# Antibody variants against a bacterial DUF4926 domain-containing protein

Target sequence: MKFKLLETVVLTKDLKQYGLKRGDLGAIVEIYGSHNYEVEFVTADGHTQALVELNERDLRPVESRDIVSVRSLQATV

Starting antibody Fv: VH: QVQLVQSGAEVKKPGASVKVSCKASGYTSRTRKIHWVRQAPGQGLEWMGYIFIFYRLPKYNEKFRGKATMTSDTSASTAYMELSSLRSDDTAVYYCARQAPGEGGWAYWGQGTTVTVSS VL: DIVMTQSPSTLSASVGDRVTITCKASQDILDDLAWYQQKPGKAPKLLISDASSLQSGVPSRFSGSGSGTEFTLTISSLQPDDFATYFCQQNLDGPKTFGQGTKLEIK

Structure prediction before any mutation:
Amino acid sequence: MKFKLLETVVLTKDLKQYGLKRGDLGAIVEIYGSHNYEVEFVTADGHTQALVELNERDLRPVESRDIVSVRSLQATV
Amino acid sequence: QVQLVQSGAEVKKPGASVKVSCKASGYTSRTRKIHWVRQAPGQGLEWMGYIFIFYRLPKYNEKFRGKATMTSDTSASTAYMELSSLRSDDTAVYYCARQAPGEGGWAYWGQGTTVTVSS
Amino acid sequence: DIVMTQSPSTLSASVGDRVTITCKASQDILDDLAWYQQKPGKAPKLLISDASSLQSGVPSRFSGSGSGTEFTLTISSLQPDDFATYFCQQNLDGPKTFGQGTKLEIK
Repeated sequence: MKFKLLETVVLTKDLKQYGLKRGDLGAIVEIYGSHNYEVEFVTADGHTQALVELNERDLRPVESRDIVSVRSLQATV
Repeated sequence: QVQLVQSGAEVKKPGASVKVSCKASGYTSRTRKIHWVRQAPGQGLEWMGYIFIFYRLPKYNEKFRGKATMTSDTSASTAYMELSSLRSDDTAVYYCARQAPGEGGWAYWGQGTTVTVSS
Repeated sequence: DIVMTQSPSTLSASVGDRVTITCKASQDILDDLAWYQQKPGKAPKLLISDASSLQSGVPSRFSGSGSGTEFTLTISSLQPDDFATYFCQQNLDGPKTFGQGTKLEIK
């Protein structure tokens, strides 16, 4: 098991259907066997942008040399 | 403890629609994700997609996009799947299923709903 | 889509036999492979997850092995209750996909 519940993880690919990009931060909210996770991506106001089943290849841990920055979602009008 | 109870068998004519329900009871996680699977007579199992009951967020197998519409009723803890523009090759048993937290497979299945499409 | 191919499609065996069912994935799925048993008119029953982890309440005569692209389900000594259809399933990536099934019949 590569990640644990409530661990912050980094997305390794874009998820265009959800407006998410590689590098976005999510949280592990469920674990499914050894390789799959439910990951929640939340905006700063606490709304769930996505709740997605992803495998360990779609994720990496936050690393000591990471710069944590803010990305705003694009408007969809 | 967790139980998935599905609606009863349906007989429909081509061109009609049908709505199958799956009530999730017992202990469930906050996410409460329900998978839908079909099995045509004498055939194997085919994943159709899933829905998060309380978030009302479906994900479809693209093969079934446009045929299936997945919705939910949060207060009733019930997932629904509607099949539109029914054809004879939509005749199948439709199952709902759930993966328990921490498990690598789907341990909880509904009893199945037989949908028969005939003229 | 990841294609799961089972062999054999049908297997005839006697009570007490040791039987092996094979499942091949079209891509590496690590060990993210489940085995299900299904009897006529009933929902599938989970036997094994993560290729080799036996589900609670499943008899120890059932075992699974493999990783990557090739997996096996073994029943060490068949019992009358074991005559059924068996399916493998990958849960790693893309649309969840099942093998076509293996029907285990009494000889």

The target's site centres on strands bearing Glu30, Tyr32, Glu38, Leu51 and Glu53, with His35 in a loop and Tyr18 and Arg57 in helices. Numbering is sequential along each chain. All structures and outcomes here are computed predictions, untested by experiment. Each mutant is built on and compared with the current lead, the best design so far.

## Heavy-chain CDR-H2

Q: True or false: swapping heavy-chain phenylalanine 52 to histidine is predicted to cost some binding.

A: False; predicted binding improves, and this mutant becomes the current lead. Both rings rest against target Glu38 and Leu51, but histidine adds hydrogen bonds to Glu38 and the Leu51 backbone. A polar ring probably suits this partly charged patch.

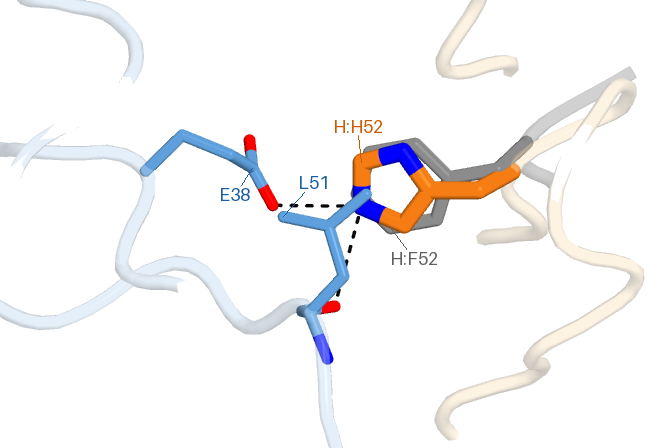
Heavy-chain phenylalanine 52 (gray) to histidine (orange), with target Glu38 and Leu51 (blue). These views use one predicted model apiece and draw its polar contacts as dashes; the text counts only contacts that most of the models share.

Q: How does heavy-chain histidine 52 to tyrosine alter the modelled interaction?

A: It is diminished, so His52 stays. Tyrosine keeps the packing and the hydrogen bond to target Glu38, but bonds to the backbone of Glu53 instead of Leu51. Its longer side chain may fit less comfortably.

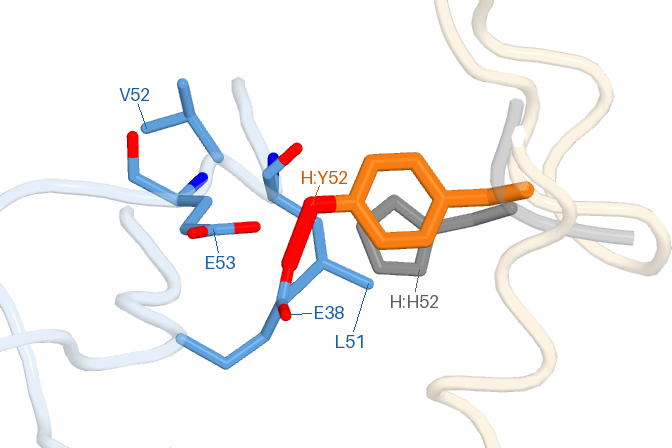
Heavy-chain histidine 52 to tyrosine, with target Glu38, Leu51 and Glu53.

## The light-chain and heavy-chain loops

Q: Should light-chain leucine 30 to aspartate, with light-chain aspartate 32 to asparagine, count as a gain-of-binding mutant?

A: No, it loses predicted binding and is dropped. In CDR-L1, Leu30 lies against target His35 and Arg57, whereas aspartate finds no lasting partner. Light-chain Asn32 gains a hydrogen bond to target Asn36, and the salt bridge to Arg57 shifts from light-chain Asp28 to Asp93. Lost packing may outweigh the gains, though neither swap is isolated.

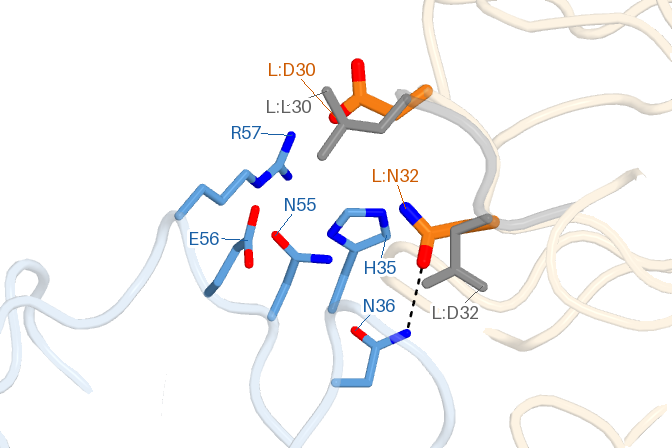
Light-chain leucine 30 to aspartate and aspartate 32 to asparagine, with target His35, Asn36 and Arg57.

Q: Does heavy-chain tyrosine 55 to leucine, with light-chain leucine 92 to histidine, strengthen or weaken the complex?

A: It weakens the modelled complex, and neither swap is kept. Heavy-chain Leu55 preserves the CDR-H2 contacts with target Thr48 and Leu51. In CDR-L3, however, His92 gives up leucine's packing against target His35 and Asn55 and its backbone hydrogen bond to Asn55. Heavy-chain Tyr50 also loses hold of target Glu53, so either swap could contribute.

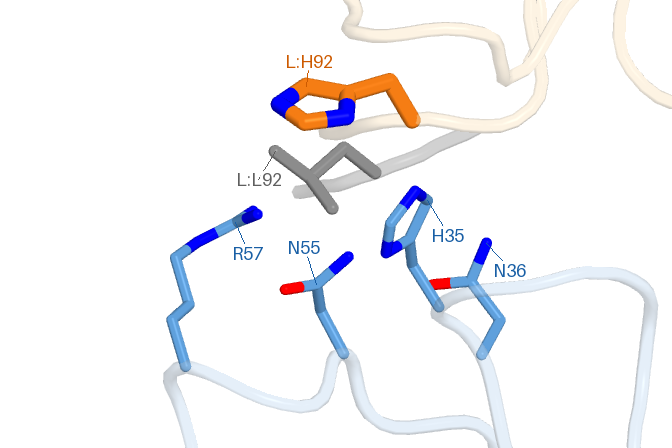
Light-chain leucine 92 to histidine, with target His35, Asn36, Asn55 and Arg57.

Q: Would heavy-chain glycine 102 to lysine, with light-chain aspartate 93 to glutamine, bind better or worse than the current lead?

A: Neither; predicted binding is about the same, and the lead stands. In CDR-H3, lysine keeps glycine's backbone hydrogen bond to target Ile31 and adds another to Gly33. In CDR-L3, glutamine removes a negative charge near target Asp58 but forfeits a hydrogen bond to Asn55. These effects may cancel.

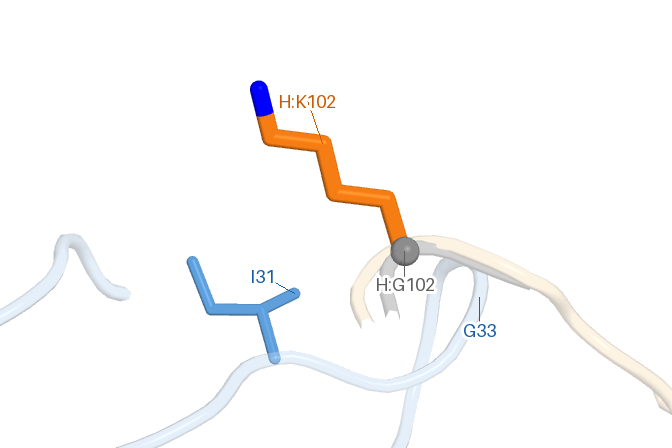
Heavy-chain glycine 102 to lysine, with target Ile31 and Gly33.

Q: True or false: heavy-chain proline 101 to leucine, with light-chain leucine 30 to alanine, would cost some binding.

A: True, predicted binding falls, and the mutant is set aside. Heavy-chain Leu101 only grazes target Glu30, where proline sits snugly. Light-chain Ala30 seems too short to reach target His35 and Arg57, and light-chain Asp28 again loses its salt bridge. Either swap may be responsible.

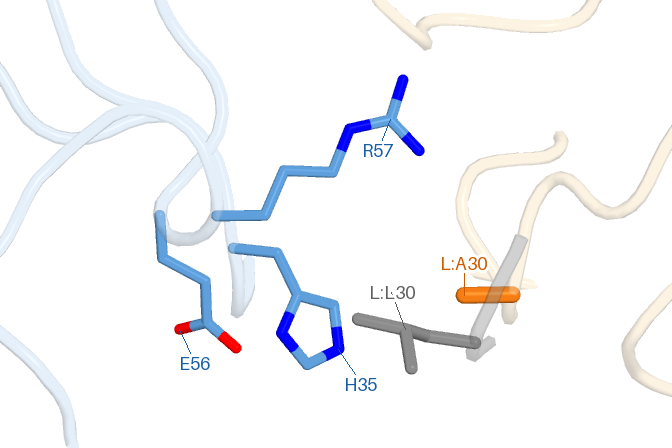
Light-chain leucine 30 to alanine, with target His35, Glu56 and Arg57.

Q: How do heavy-chain glutamate 103 to threonine and light-chain aspartate 93 to threonine together alter the interaction?

A: They diminish it in the prediction, so the lead is unchanged. Heavy-chain position 103 loses its backbone hydrogen bond to target Gly33, and light-chain position 93 its hydrogen bond to target Asn55. Easing the repulsion near target Asp58 apparently does not compensate.

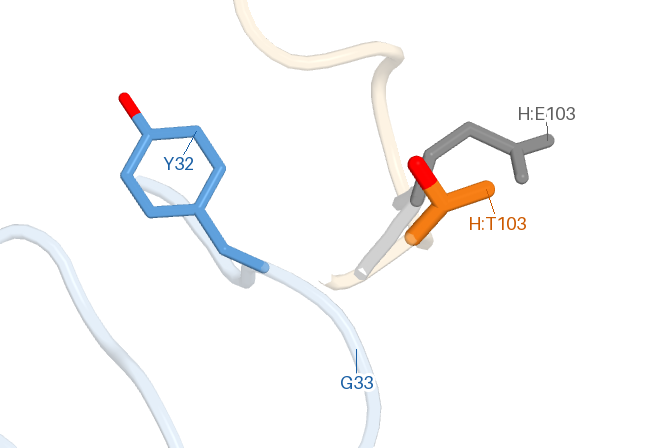
Heavy-chain glutamate 103 to threonine, with target Tyr32 and Gly33.

## Heavy-chain CDR-H1 and CDR-H2

Q: Should heavy-chain lysine 33 to proline, with heavy-chain lysine 59 to serine, be considered a gain-of-binding mutant?

A: Yes, it gains predicted binding, and both swaps enter the current lead. In CDR-H1, proline surrenders lysine's salt bridges to target Glu38 and Glu53 and its packing against Tyr32. However, neighbouring heavy-chain Thr31 and Arg32 make new contacts with target Val29 and Glu30, perhaps because proline reshapes the loop. In CDR-H2, Ser59 nestles against and hydrogen-bonds to target Tyr18, which lysine hardly reaches. The gain comes even though light-chain Asp28 and Leu30 let go of target Arg57.

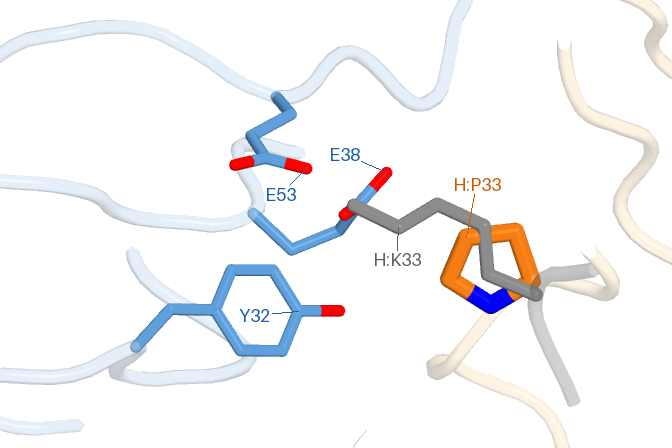
Heavy-chain lysine 33 to proline, with target Tyr32, Glu38 and Glu53.

Q: Does heavy-chain leucine 57 to tyrosine strengthen or weaken the complex?

A: It is predicted to weaken it, so Leu57 stays. Leucine sits against target Ala50, while tyrosine instead meets Tyr18 and Gln49 and hydrogen-bonds to the Thr48 backbone. Light-chain Leu92 also loses its backbone hydrogen bond to target Asn36. The compact nonpolar fit may be worth more than the new contacts.

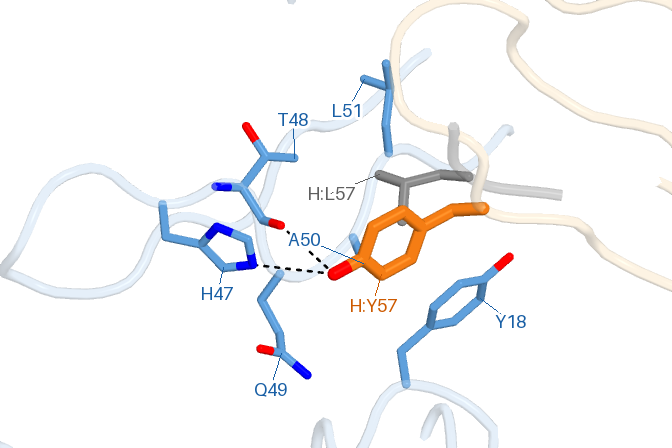
Heavy-chain leucine 57 to tyrosine, with target Tyr18, Thr48, Gln49 and Ala50.

## CDR-H3 and CDR-L3

Q: Would heavy-chain glutamine 99 to asparagine, with light-chain leucine 92 to tyrosine, bind better or worse than the current lead?

A: Neither; computed binding is similar, and the swaps are not kept. Heavy-chain Asn99 still leans on target Tyr32. Light-chain Tyr92 remains against target Asn55, trading backbone hydrogen bonds to Asn36 and Asn55 for packing and hydrogen bonds with Arg57, apparently an even exchange.

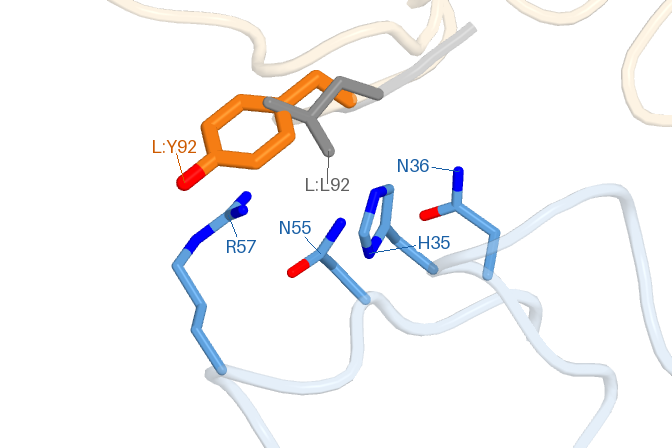
Light-chain leucine 92 to tyrosine, with target Asn36, Asn55 and Arg57.

## Along CDR-H2

Q: True or false: heavy-chain histidine 52 to tyrosine would cost binding in the lead carrying Pro33 and Ser59.

A: True, and the predicted loss is large, so His52 remains. Tyrosine matches histidine's contacts with target Glu38 and Leu51, while light-chain Leu92 loses its backbone bond to target Asn36. These contacts do not explain so steep a drop.

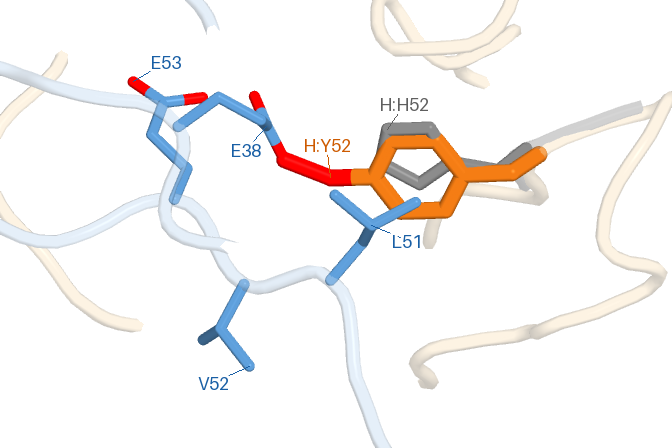
Heavy-chain histidine 52 to tyrosine, with target Glu38, Leu51, Val52 and Glu53.

Q: How does heavy-chain tyrosine 55 to asparagine alter the interaction?

A: The modelled interaction is essentially unaltered, and the lead stands. Asparagine keeps contact with target Leu51 but not Thr48, suggesting that the ring is dispensable. The bond from light-chain Leu92 to target Asn36 disappears here too, without evident cost.

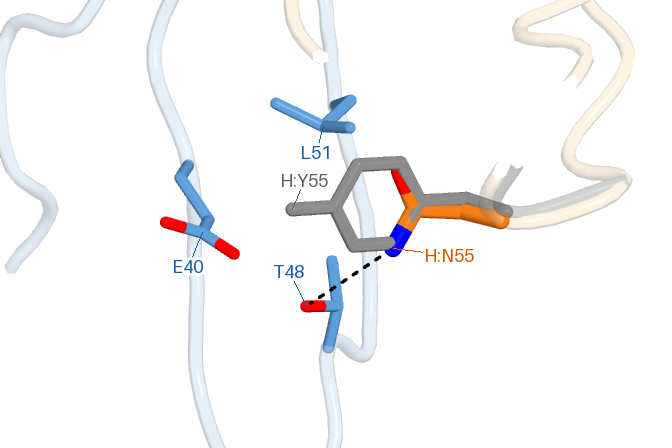
Heavy-chain tyrosine 55 to asparagine, with target Glu40, Thr48 and Leu51.

Q: Should returning heavy-chain serine 59 to lysine count as a gain of binding?

A: No, it is predicted to be neutral, and Ser59 stays. Serine's contacts with target Tyr18 fade, as does the hydrogen bond from heavy-chain Arg65 to target Gln17. Since this matters little, heavy-chain Pro33 probably accounts for most of the earlier paired gain.

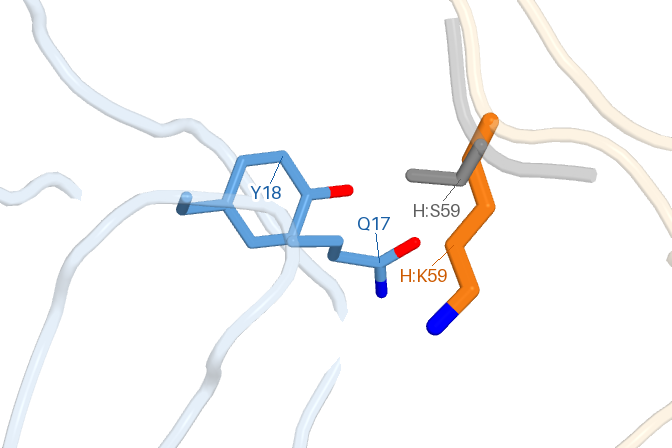
Heavy-chain serine 59 to lysine, with target Gln17 and Tyr18.

Q: Does heavy-chain proline 58 to valine strengthen or weaken the complex?

A: It is predicted to do neither, so Pro58 is retained. Both residues merely brush target Tyr18, probably leaving little to gain or lose.

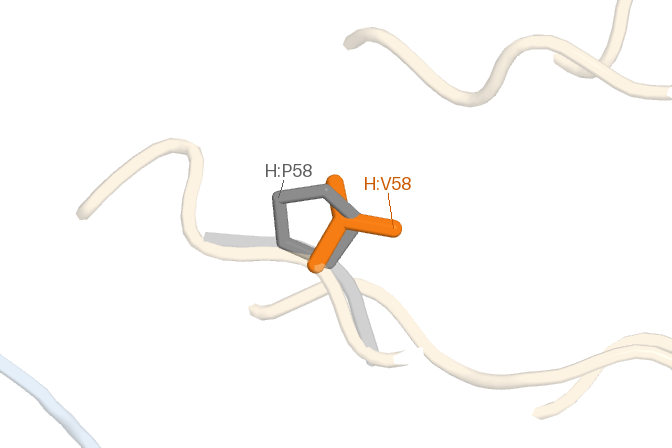
Heavy-chain proline 58 to valine, with no target residue close enough to be drawn.

## Light-chain CDR-L1

Q: Would light-chain aspartate 32 to serine bind better or worse than the current lead?

A: Better, by prediction, and it becomes the lead. Aspartate presses against target His35, whereas serine only skims His35 and Asn36. The gains lie nearby: light-chain Asp28 and Leu30 recover their salt bridge and packing with target Arg57, and light-chain Asp93 hydrogen-bonds to target Asn55. A small, uncharged residue may let its neighbours settle closer.

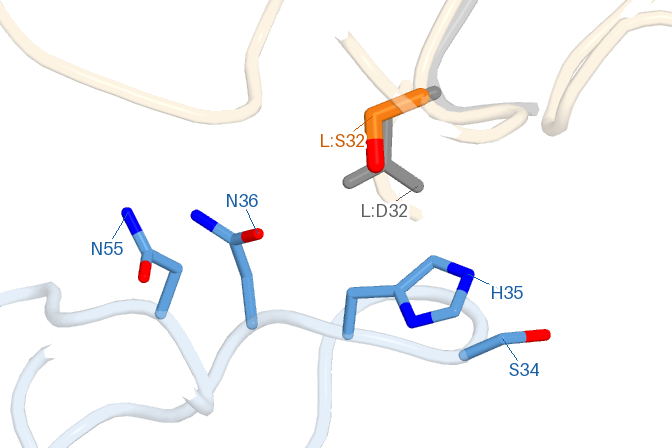
Light-chain aspartate 32 to serine, with target Ser34, His35, Asn36 and Asn55.

## The whole interface

The best design overall carries heavy-chain Pro33, His52 and Ser59 and light-chain Ser32. It is predicted to bind far better than the start, with a confidently modelled interface.

Its sequence: VH: QVQLVQSGAEVKKPGASVKVSCKASGYTSRTRPIHWVRQAPGQGLEWMGYIHIFYRLPSYNEKFRGKATMTSDTSASTAYMELSSLRSDDTAVYYCARQAPGEGGWAYWGQGTTVTVSS VL: DIVMTQSPSTLSASVGDRVTITCKASQDILDSLAWYQQKPGKAPKLLISDASSLQSGVPSRFSGSGSGTEFTLTISSLQPDDFATYFCQQNLDGPKTFGQGTKLEIK

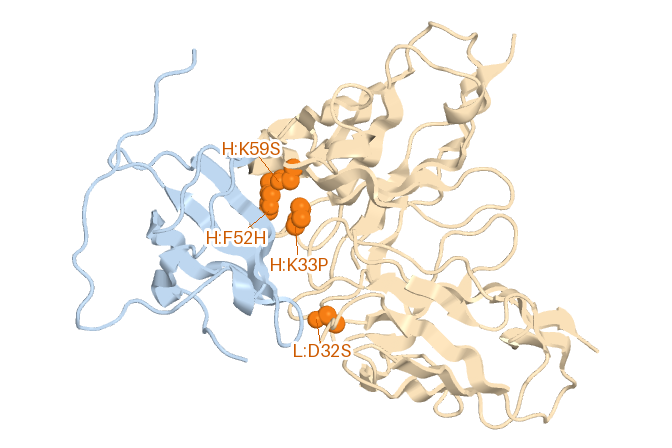
The final complex, with the target pale blue, the binder pale orange and side chains that differ from the start as orange spheres.

Against the target's strands, the predictions favor a compact polar ring, histidine, at heavy-chain 52, facing Glu38 and Leu51. They also favor leucine at heavy-chain 57 against target Ala50 and, apparently, proline over a salt-bridging lysine at heavy-chain 33. CDR-H3 holds target Ile31 and Gly33 through its backbone.

Around target His35, Asn55 and Arg57, the predictions favor small, neutral serine at light-chain 32. Paired swaps suggest, less firmly, keeping leucine at light-chain 30 and a side chain that packs well, leucine or tyrosine, at 92.

Heavy-chain 55, 58 and 59 each tolerate the single swap tried. The changes to avoid are tyrosine at heavy-chain 57 and especially 52, and probably a short or acidic residue at light-chain 30.